Substitutions in an antibody Fv directed at IscA

The target is IscA from Nocardioides, an iron-binding protein of Fe-S cluster assembly. Its site combines a helical stretch (I11, K14, L15, E18), the loop from V19 to I22, strand residues L25 and V38 to P40, and a strand-and-loop segment from V77 to F85.

Target sequence: MLALTDNATEIVNKLTEEVPGISALRIATEPDGESLSVSPAEAAAPDDVVLEQDGATIYVDQPASEFLSDKILDGGVDEEGNIQFALGQQA

Starting Fv: VH: EVQLVESGGGLVQPGGSLRLSCAASGFSFDLFIMSWVRQAPGKGLEWVASISRGGTPTDYADSVKGRFTISADTSKNTAYLQMNSLRAEDTAVYYCARFLKLFGMLYLWGQGTLVTVSS VL: DIQMTQSPSSLSASVGDRVTITCRASQDFSTPVAWYQQKPGKAPKLLIYSNTTLFSGVPSRFSGSGSGTDFTLTISSLQPEDFATYYCQQYYGGTVTFGQGTKVEIK

Here is the predicted structure of the unmutated complex.
Amino acid sequence: MLALTDNATEIVNKLTEEVPGISALRIATEPDGESLSVSPAEAAAPDDVVLEQDGATIYVDQPASEFLSDKILDGGVDEEGNIQFALGQQA
Amino acid sequence: EVQLVESGGGLVQPGGSLRLSCAASGFSFDLFIMSWVRQAPGKGLEWVASISRGGTPTDYADSVKGRFTISADTSKNTAYLQMNSLRAEDTAVYYCARFLKLFGMLYLWGQGTLVTVSS
Amino acid sequence: DIQMTQSPSSLSASVGDRVTITCRASQDFSTPVAWYQQKPGKAPKLLIYSNTTLFSGVPSRFSGSGSGTDFTLTISSLQPEDFATYYCQQYYGGTVTFGQGTKVEIK
């Protein structure tokens, strides 16, 4: 199952606290079937996998959930103050 | 409830200075970009400046570079726009807004403060 | 040099009409486009972001489409409260750029 770093959970929690209508981030497979997207979400889609960690909620579509099963989501804020996400491998 | 409130607008003569404030409530100032966007009477929207997490300016529009300075006081959750060497073309309503680069959007706007630069 | 050109600059339409507003970027910046509604005397409101995603509370009659250099905002059935000016916006290279606006008037 996808895991989050402490940085990523803090960022998700701040987003859901500040931005109206966002309760979670959603990770989904792009139409090309080869890449992933991150978008805000109010609710899970019917078949989404729900991940909850330290108050942060992530919804993941079925194809993405299989790809992400051994991954860790990290987050950070760059020098310009912009939010960035990256994937790594779980140990 | 998350809110942005601008203040500091008014009437000023050409060559003068004015300092605008944008007070933020209901969220931490230090995670998201604060931007100033202006609108001259009867005209469209023009981005002016942005400031990053921790108070570092990210950029300025060419039209204001060297004359305007954006800054922040994170202890007060407030961003500032110091406007020097004001010109008649700087007359506008000035909005502050929160920019979320991840989704490319200005999702929260204040109500604006009017700056009039007139002889 | 980012430029966003909206078309038309203004239009008049009847309640119930389908309205289409286009926005063309000067080049393919491969960054998301957002759309805003502004009513006279009010601050802009976010309608659509990431080209196609409706912001919270926005009626489903609004939709966005497009990619590359050409983007479209559609109002499927114009309502009296949709009288406003609409702006597209893109972010690239540290700057935020708006289209010049499209004024929608309702008879």
């Amino acid at each position: 199952m996808l895991a989050l770093t402490d940085n990523a959970t803090e960022i998700v929690n701040k987003l859901t606290e500040e931005v109206p209508g966002i309760s979670a981030l959603r990770i989904a497979t792009e139409p090309d079937g080869e890449s992933l997207s991150v978008s805000p979400a109010e609710a899970a889609a019917p078949d989404d996998v729900v991940l909850e960690q330290d108050g942060a909620t992530i919804y993941v579509d079925q194809p993405a959930s299989e790809f992400l099963s051994d991954k860790i989501l990290d987050g950070g804020v760059d020098e310009e103050g912009n939010i960035q996400f990256a994937l790594g491998q779980q140990a | 409830e998350v809110q942005l409130v601008e203040s500091g607008g008014g009437l000023v003569q050409p060559g003068g200075s004015l300092r605008l404030s944008c007070a933020a409530s209901g969220f931490s100032f230090d995670l998201f970009i604060m931007s100033w966007v202006r609108q001259a009477p009867g005209k469209g929207l023009e981005w002016v400046a942005s400031i990053s997490r921790g108070g570092t300016p990210t950029d300025y529009a060419d039209s204001v570079k060297g004359r305007f300075t954006i800054s922040a006081d994170t202890s007060k959750n407030t961003a500032y726009l110091q406007m020097n060497s004001l010109r008649a073309e700087d007359t506008a309503v000035y909005y502050c807004a929160r920019f979320l680069k991840l989704f490319g959007m200005l999702y929260l706007w204040g109500q604006g403060t009017l700056v009039t630069v007139s002889s | 040099d980012i430029q966003m050109t909206q078309s038309p600059s203004s239009l008049s339409a009847s309640v119930g009409d389908r309205v289409t507003i286009t926005c063309r970027a000067s080049q393919d910046f491969s960054t998301p486009v957002a759309w805003y509604q502004q009513k006279p005397g009010k601050a802009p409101k976010l309608l659509i972001y990431s080209n196609t995603t409706l912001f919270s509370g926005v009626p489903s009659r609004f939709s966005g489409s497009g990619s590359g250099t050409d983007f479209t905002l559609t109002i499927s059935s114009l309502q009296p409260e949709d009288f406003a000016t609409y702006y597209c916006q893109q972010y690239y290279g540290g700057t935020v750029t708006f289209g010049q606006g499209t004024k929608v008037e309702i008879k």

Antibody residues are labelled heavy or light and numbered sequentially along each chain; unlabelled residues belong to the target. All structures and binding effects here come from computation, not measurement. Each candidate is made from, and compared with, the best design so far, called the incumbent.

The first candidate combines heavy R53Y and heavy L102V. The arginine, in CDR-H2, packs against V77, and the leucine, in CDR-H3, against F85. Predicted affinity is compromised. No reliable pose emerges, so the loss cannot be traced to either substitution.

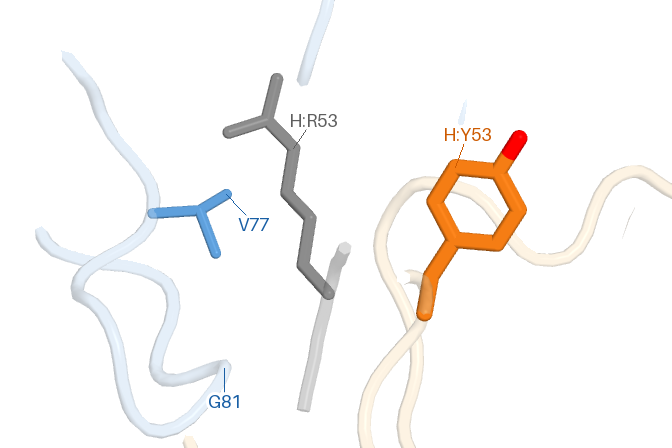
Heavy R53Y beside V77 and G81, with the old side chain gray, the new one orange and target residues blue. Dashes in these pictures mark polar contacts in a single prediction; the text follows the consensus of the predictions, so the two can differ.

The next pairs heavy L102M, again at the F85 contact, with light F55W, where the CDR-L2 phenylalanine grazes V19 and P20. This presumably makes the binder inferior to the incumbent. Both replacements are hydrophobic, but their placement is too uncertain to explain the result.

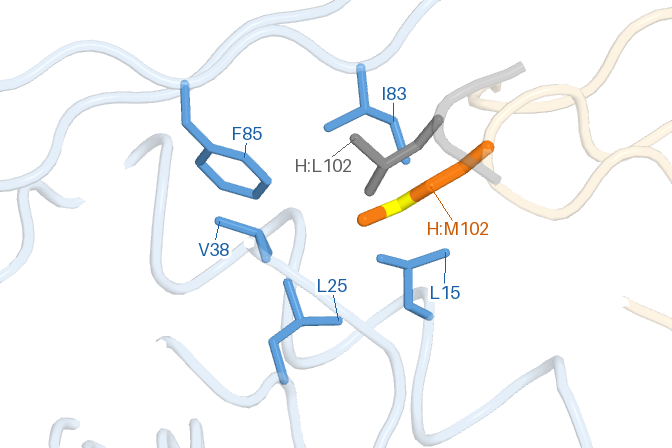
Heavy L102M with L15, L25, V38, I83 and F85.

Heavy S52A removes a CDR-H2 hydroxyl from a residue lying against E80. Modelled recognition improves, and this becomes the incumbent. The alanine still packs on E80, suggesting that the hydroxyl is dispensable. Heavy D30 gains a salt bridge to K14, and heavy F103 reaches I22. Meanwhile heavy F32 leaves I83, and heavy K101 trades its E80 salt bridge for a hydrogen bond to that residue's backbone. The benefit may lie in this wider resettling.

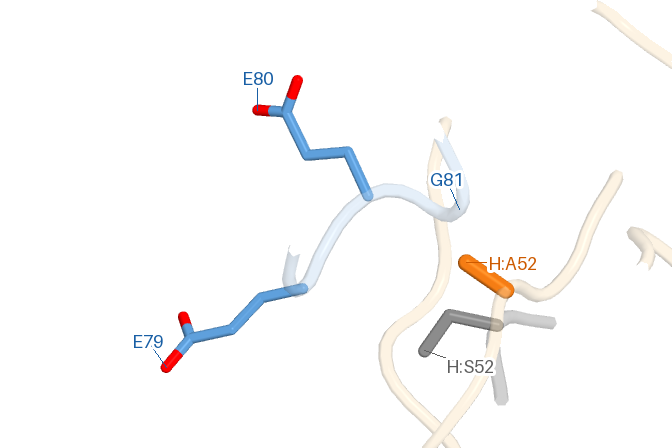
Heavy S52A with E79, E80 and G81.

Heavy L31I alters a CDR-H1 leucine touching K14 and V77, while light T53I replaces a CDR-L2 threonine with no steady contact. Predicted affinity rises, and both are kept. Heavy I31 adds L15 and I83 to its partners, light I53 meets P40, and heavy D30 now also packs on K14. Either isoleucine could help by covering more nonpolar surface.

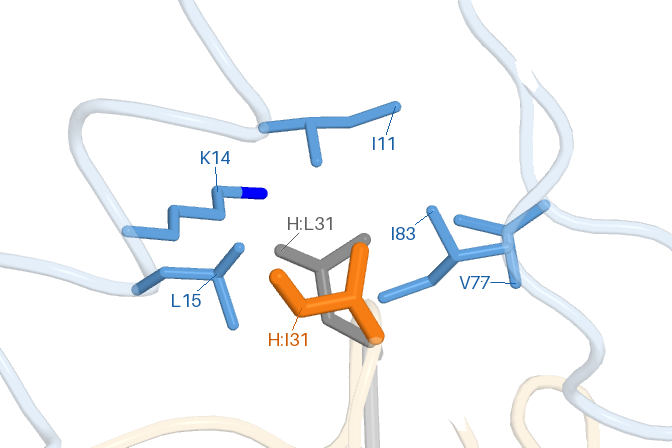
Heavy L31I among I11, K14, L15, V77 and I83.

Heavy L106F and light Y91D change CDR-H3 and CDR-L3 residues that make no lasting contact with the target. The candidate is presumably superior, and it takes over as incumbent. Neither new residue engages the target. Heavy Y107 gains packing and a hydrogen bond with E18, while heavy K101 loses its bond to the E80 backbone. The effect may be indirect, through the positioning of CDR-H3.

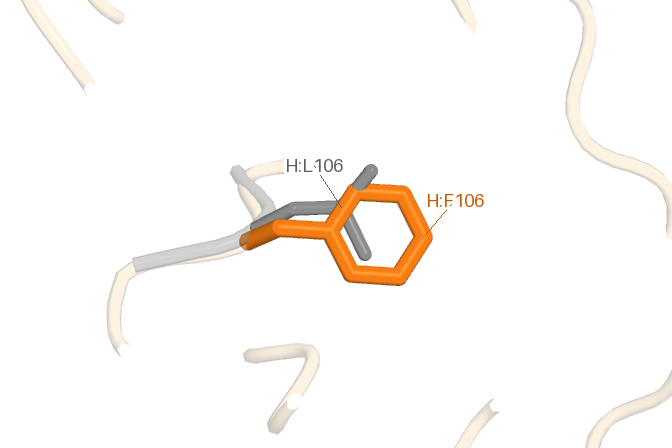
Heavy L106F, with no target residue near enough to draw.

Heavy L102V now accompanies light Y49K. At this stage the leucine rests on I83, and the framework tyrosine on P40. Modelled recognition is far poorer, and no dependable pose is found. Valine has less reach than leucine, and lysine lacks a flat ring to lay against proline, so either could contribute.

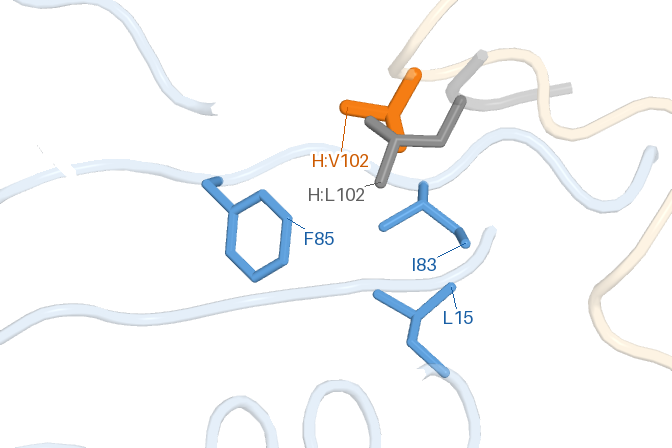
Heavy L102V with L15, I83 and F85.

Heavy I31K replaces the isoleucine lying among I11, K14, L15 and V77. With it comes heavy Y107R, whose tyrosine packs on E18 and V19 and hydrogen-bonds to E18. Predicted affinity is severely compromised. The pose is unresolved, but a positive charge in a greasy patch beside K14 is a plausible liability.

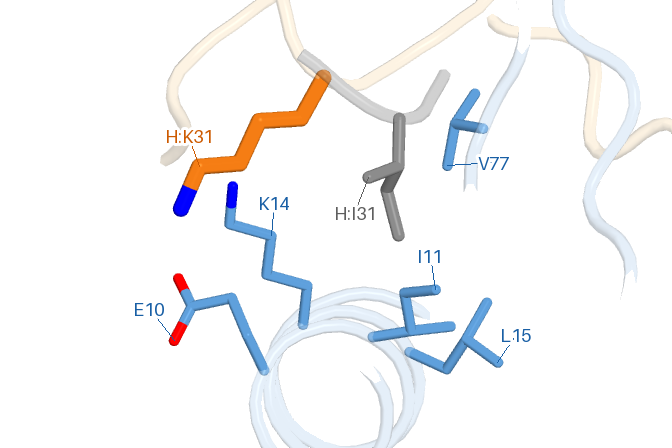
Heavy I31K, laid onto the earlier design's pose, with E10, I11, K14, L15 and V77.

Heavy F32T removes a ring that covers L15, E18 and V19, and light Y49D removes the ring on P40. The binder is expected to be far inferior. The threonine only hydrogen-bonds to E18, while the aspartate still meets P40. Some contacts appear elsewhere, including heavy F103 on V38, but the heavy chain loses packing at V77, E80 and G81. Small polar groups probably cannot replace the lost aromatic surface.

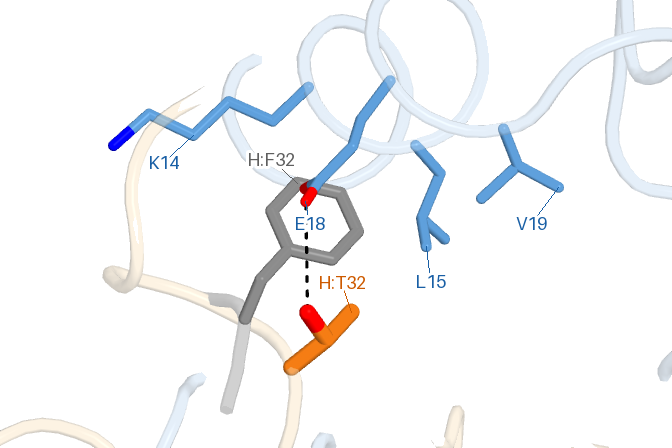
Heavy F32T with K14, L15, E18 and V19.

Heavy R53P changes the V77 contact, and heavy Y107F deletes the hydroxyl bonded to E18. Modelled recognition is poorer. The proline moves to G81, and the phenylalanine retains only V19. Heavy P57 takes over from heavy A52 and T58 against E80, and heavy D30 approaches the like-charged E18. Proline may be reshaping CDR-H2, although its effect is not isolated.

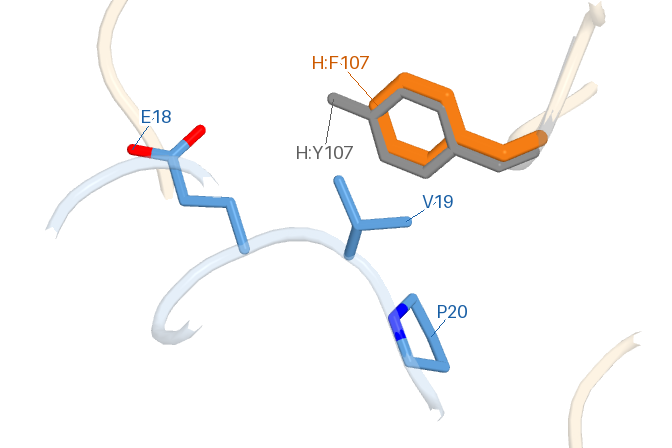
Heavy Y107F with E18, V19 and P20.

Heavy I33Y enlarges a residue packed against G81, while light F55L shrinks one packed against P20. Predicted affinity falls sharply. The tyrosine meets E80 and hydrogen-bonds to N82, and the leucine only brushes P20. Light S56 gains contacts with G21 and E42, but heavy I31 leaves L15, heavy T58 leaves E80, and heavy K101 loses a hydrogen bond to N82. The new ring may displace this loop's other partners.

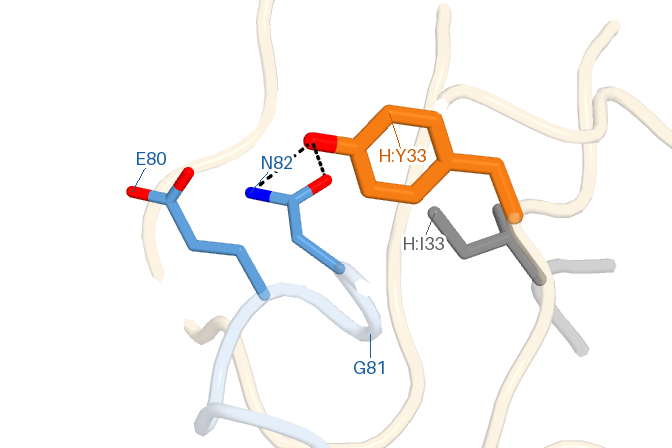
Heavy I33Y with E80, G81 and N82.

Light S30G removes a CDR-L1 side chain with no steady target contact. The binder is presumably about on par with the incumbent, which stays. The glycine makes no contact either, as expected outside the interface.

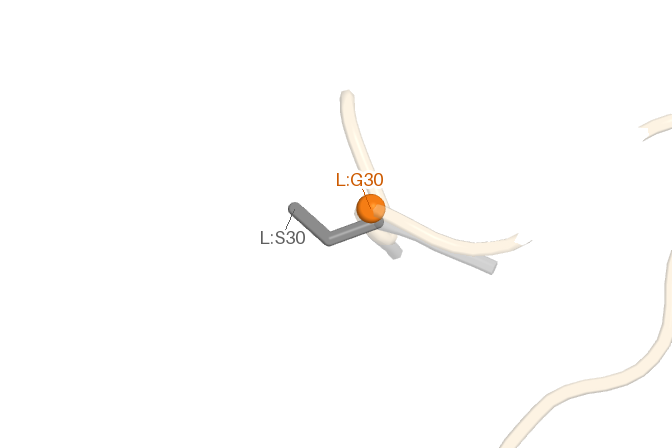
Light S30G, with no target residue in drawing range.

Light N51A trims a CDR-L2 residue that also stands clear of the target. Modelled recognition is roughly equal, and the change is not kept. Alanine likewise finds no steady partner.

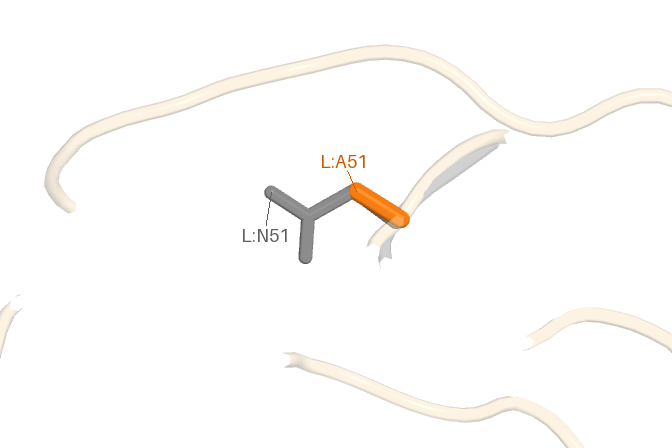
Light N51A, with no target residue close enough to show.

Heavy I33N makes the G81 contact polar, and heavy T58K puts a charge where threonine packs on E80. Predicted affinity is badly compromised. The asparagine merely skims E80, G81 and N82, and the lysine forms no steady contact despite the nearby acid. Heavy I31, K101 and L102 lose their holds on L15, N82 and I83, respectively. Close fit seems to matter more here than opposite charge.

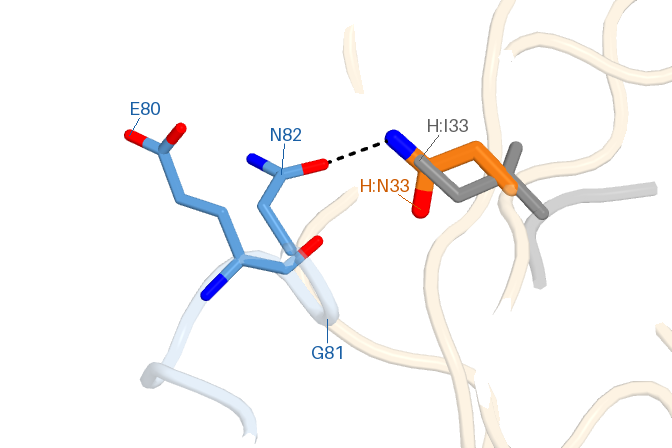
Heavy I33N with E80, G81 and N82.

Heavy S28T alters a CDR-H1 serine grazing E18, and heavy L102I moves the branch point of the side chain on I83. This presumably yields an inferior binder. The threonine has no steady contact, while the isoleucine touches both I83 and F85. Heavy K101 loses its N82 hydrogen bond, hinting that the new shape disturbs its neighbour.

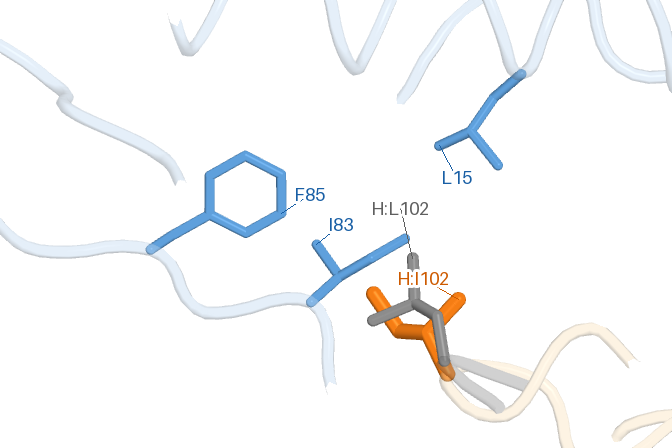
Heavy L102I with L15, I83 and F85.

Heavy K101Q replaces the lysine that packs on and hydrogen-bonds to N82. It comes with heavy Y107F, again removing the hydroxyl directed at E18. Modelled recognition improves, and both enter the incumbent. The glutamine stays against N82 and hydrogen-bonds to the I83 backbone, while the phenylalanine keeps V19. A neutral amide may suit this strand better than a charge does. Since heavy Y107F also appeared in a poorer candidate, its own worth remains uncertain.

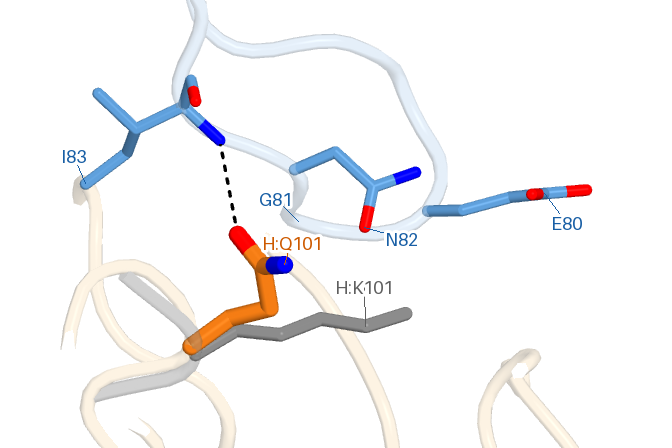
Heavy K101Q with E80, G81, N82 and I83.

Heavy Q101K restores lysine at the N82 and I83 contact, alongside light G93D, at a CDR-L3 position without steady contact. Predicted affinity declines. The lysine regains its bond to N82 but lacks the one to the I83 backbone, and the aspartate stays unengaged. This supports glutamine, though light G93D could act indirectly.

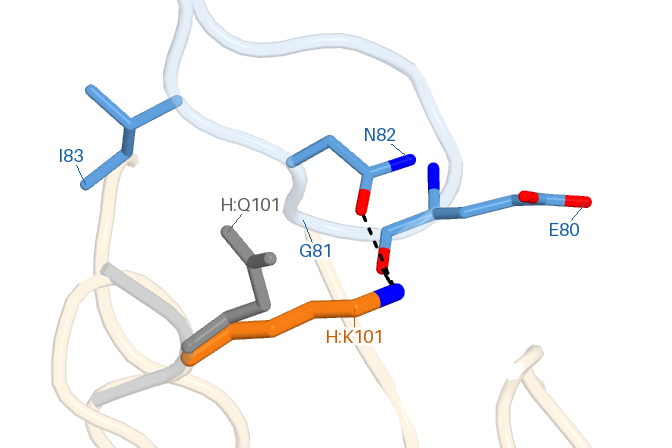
Heavy Q101K with E80, G81, N82 and I83.

Heavy F103G deletes the ring nestled among I22, L25, S39 and P40, while light S56T alters a CDR-L2 contact with P20. The binder is expected to be far inferior. The glycine scarcely reaches P40, and light Y49 and I53 both lose that proline. Heavy L102 picks it up, and the threonine adds G21 and a backbone hydrogen bond with E42. These gains apparently cannot offset the vacated hydrophobic patch.

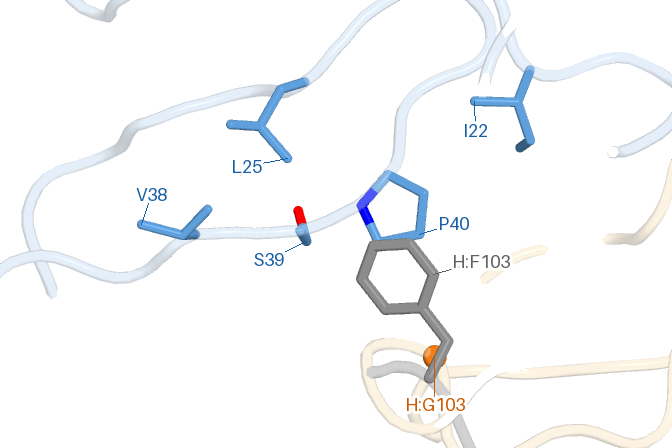
Heavy F103G with I22, L25, V38, S39 and P40.

The best design overall carries heavy L31I, S52A, K101Q, L106F and Y107F, with light T53I and Y91D. It is predicted to bind far better than the start, with a confidently modelled interface.

Final Fv: VH: EVQLVESGGGLVQPGGSLRLSCAASGFSFDIFIMSWVRQAPGKGLEWVASIARGGTPTDYADSVKGRFTISADTSKNTAYLQMNSLRAEDTAVYYCARFLQLFGMFFLWGQGTLVTVSS VL: DIQMTQSPSSLSASVGDRVTITCRASQDFSTPVAWYQQKPGKAPKLLIYSNTILFSGVPSRFSGSGSGTDFTLTISSLQPEDFATYYCQQDYGGTVTFGQGTKVEIK

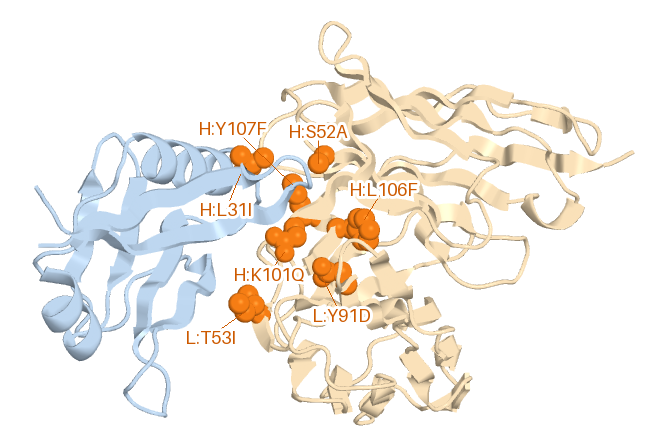
The final complex, with the target pale blue, the binder pale orange and side chains that differ from the start as orange spheres.

The predictions favor a largely hydrophobic interface led by the heavy chain, though most positions were varied only in pairs. They favor isoleucine at heavy 31 and phenylalanine at heavy 32 over the helix, leucines at heavy 100 on L15 and heavy 102 on I83 and F85, and rings at heavy 103 against I22, L25 and P40 and at heavy 107 against V19. Light Y49, I53 and F55 cover P40 and P20. Along V77 to G81, the preferred arrangement is heavy R53 with compact residues at heavy I33, A52 and T58. Polar groups belong where they have definite partners: heavy D30 with K14, heavy R98 with E18, and heavy Q101 with the I83 backbone. The predictions argue against stripping away the aromatic cover, placing charges in nonpolar patches, departing from leucine at heavy 102, and putting bulky or polar residues against G81.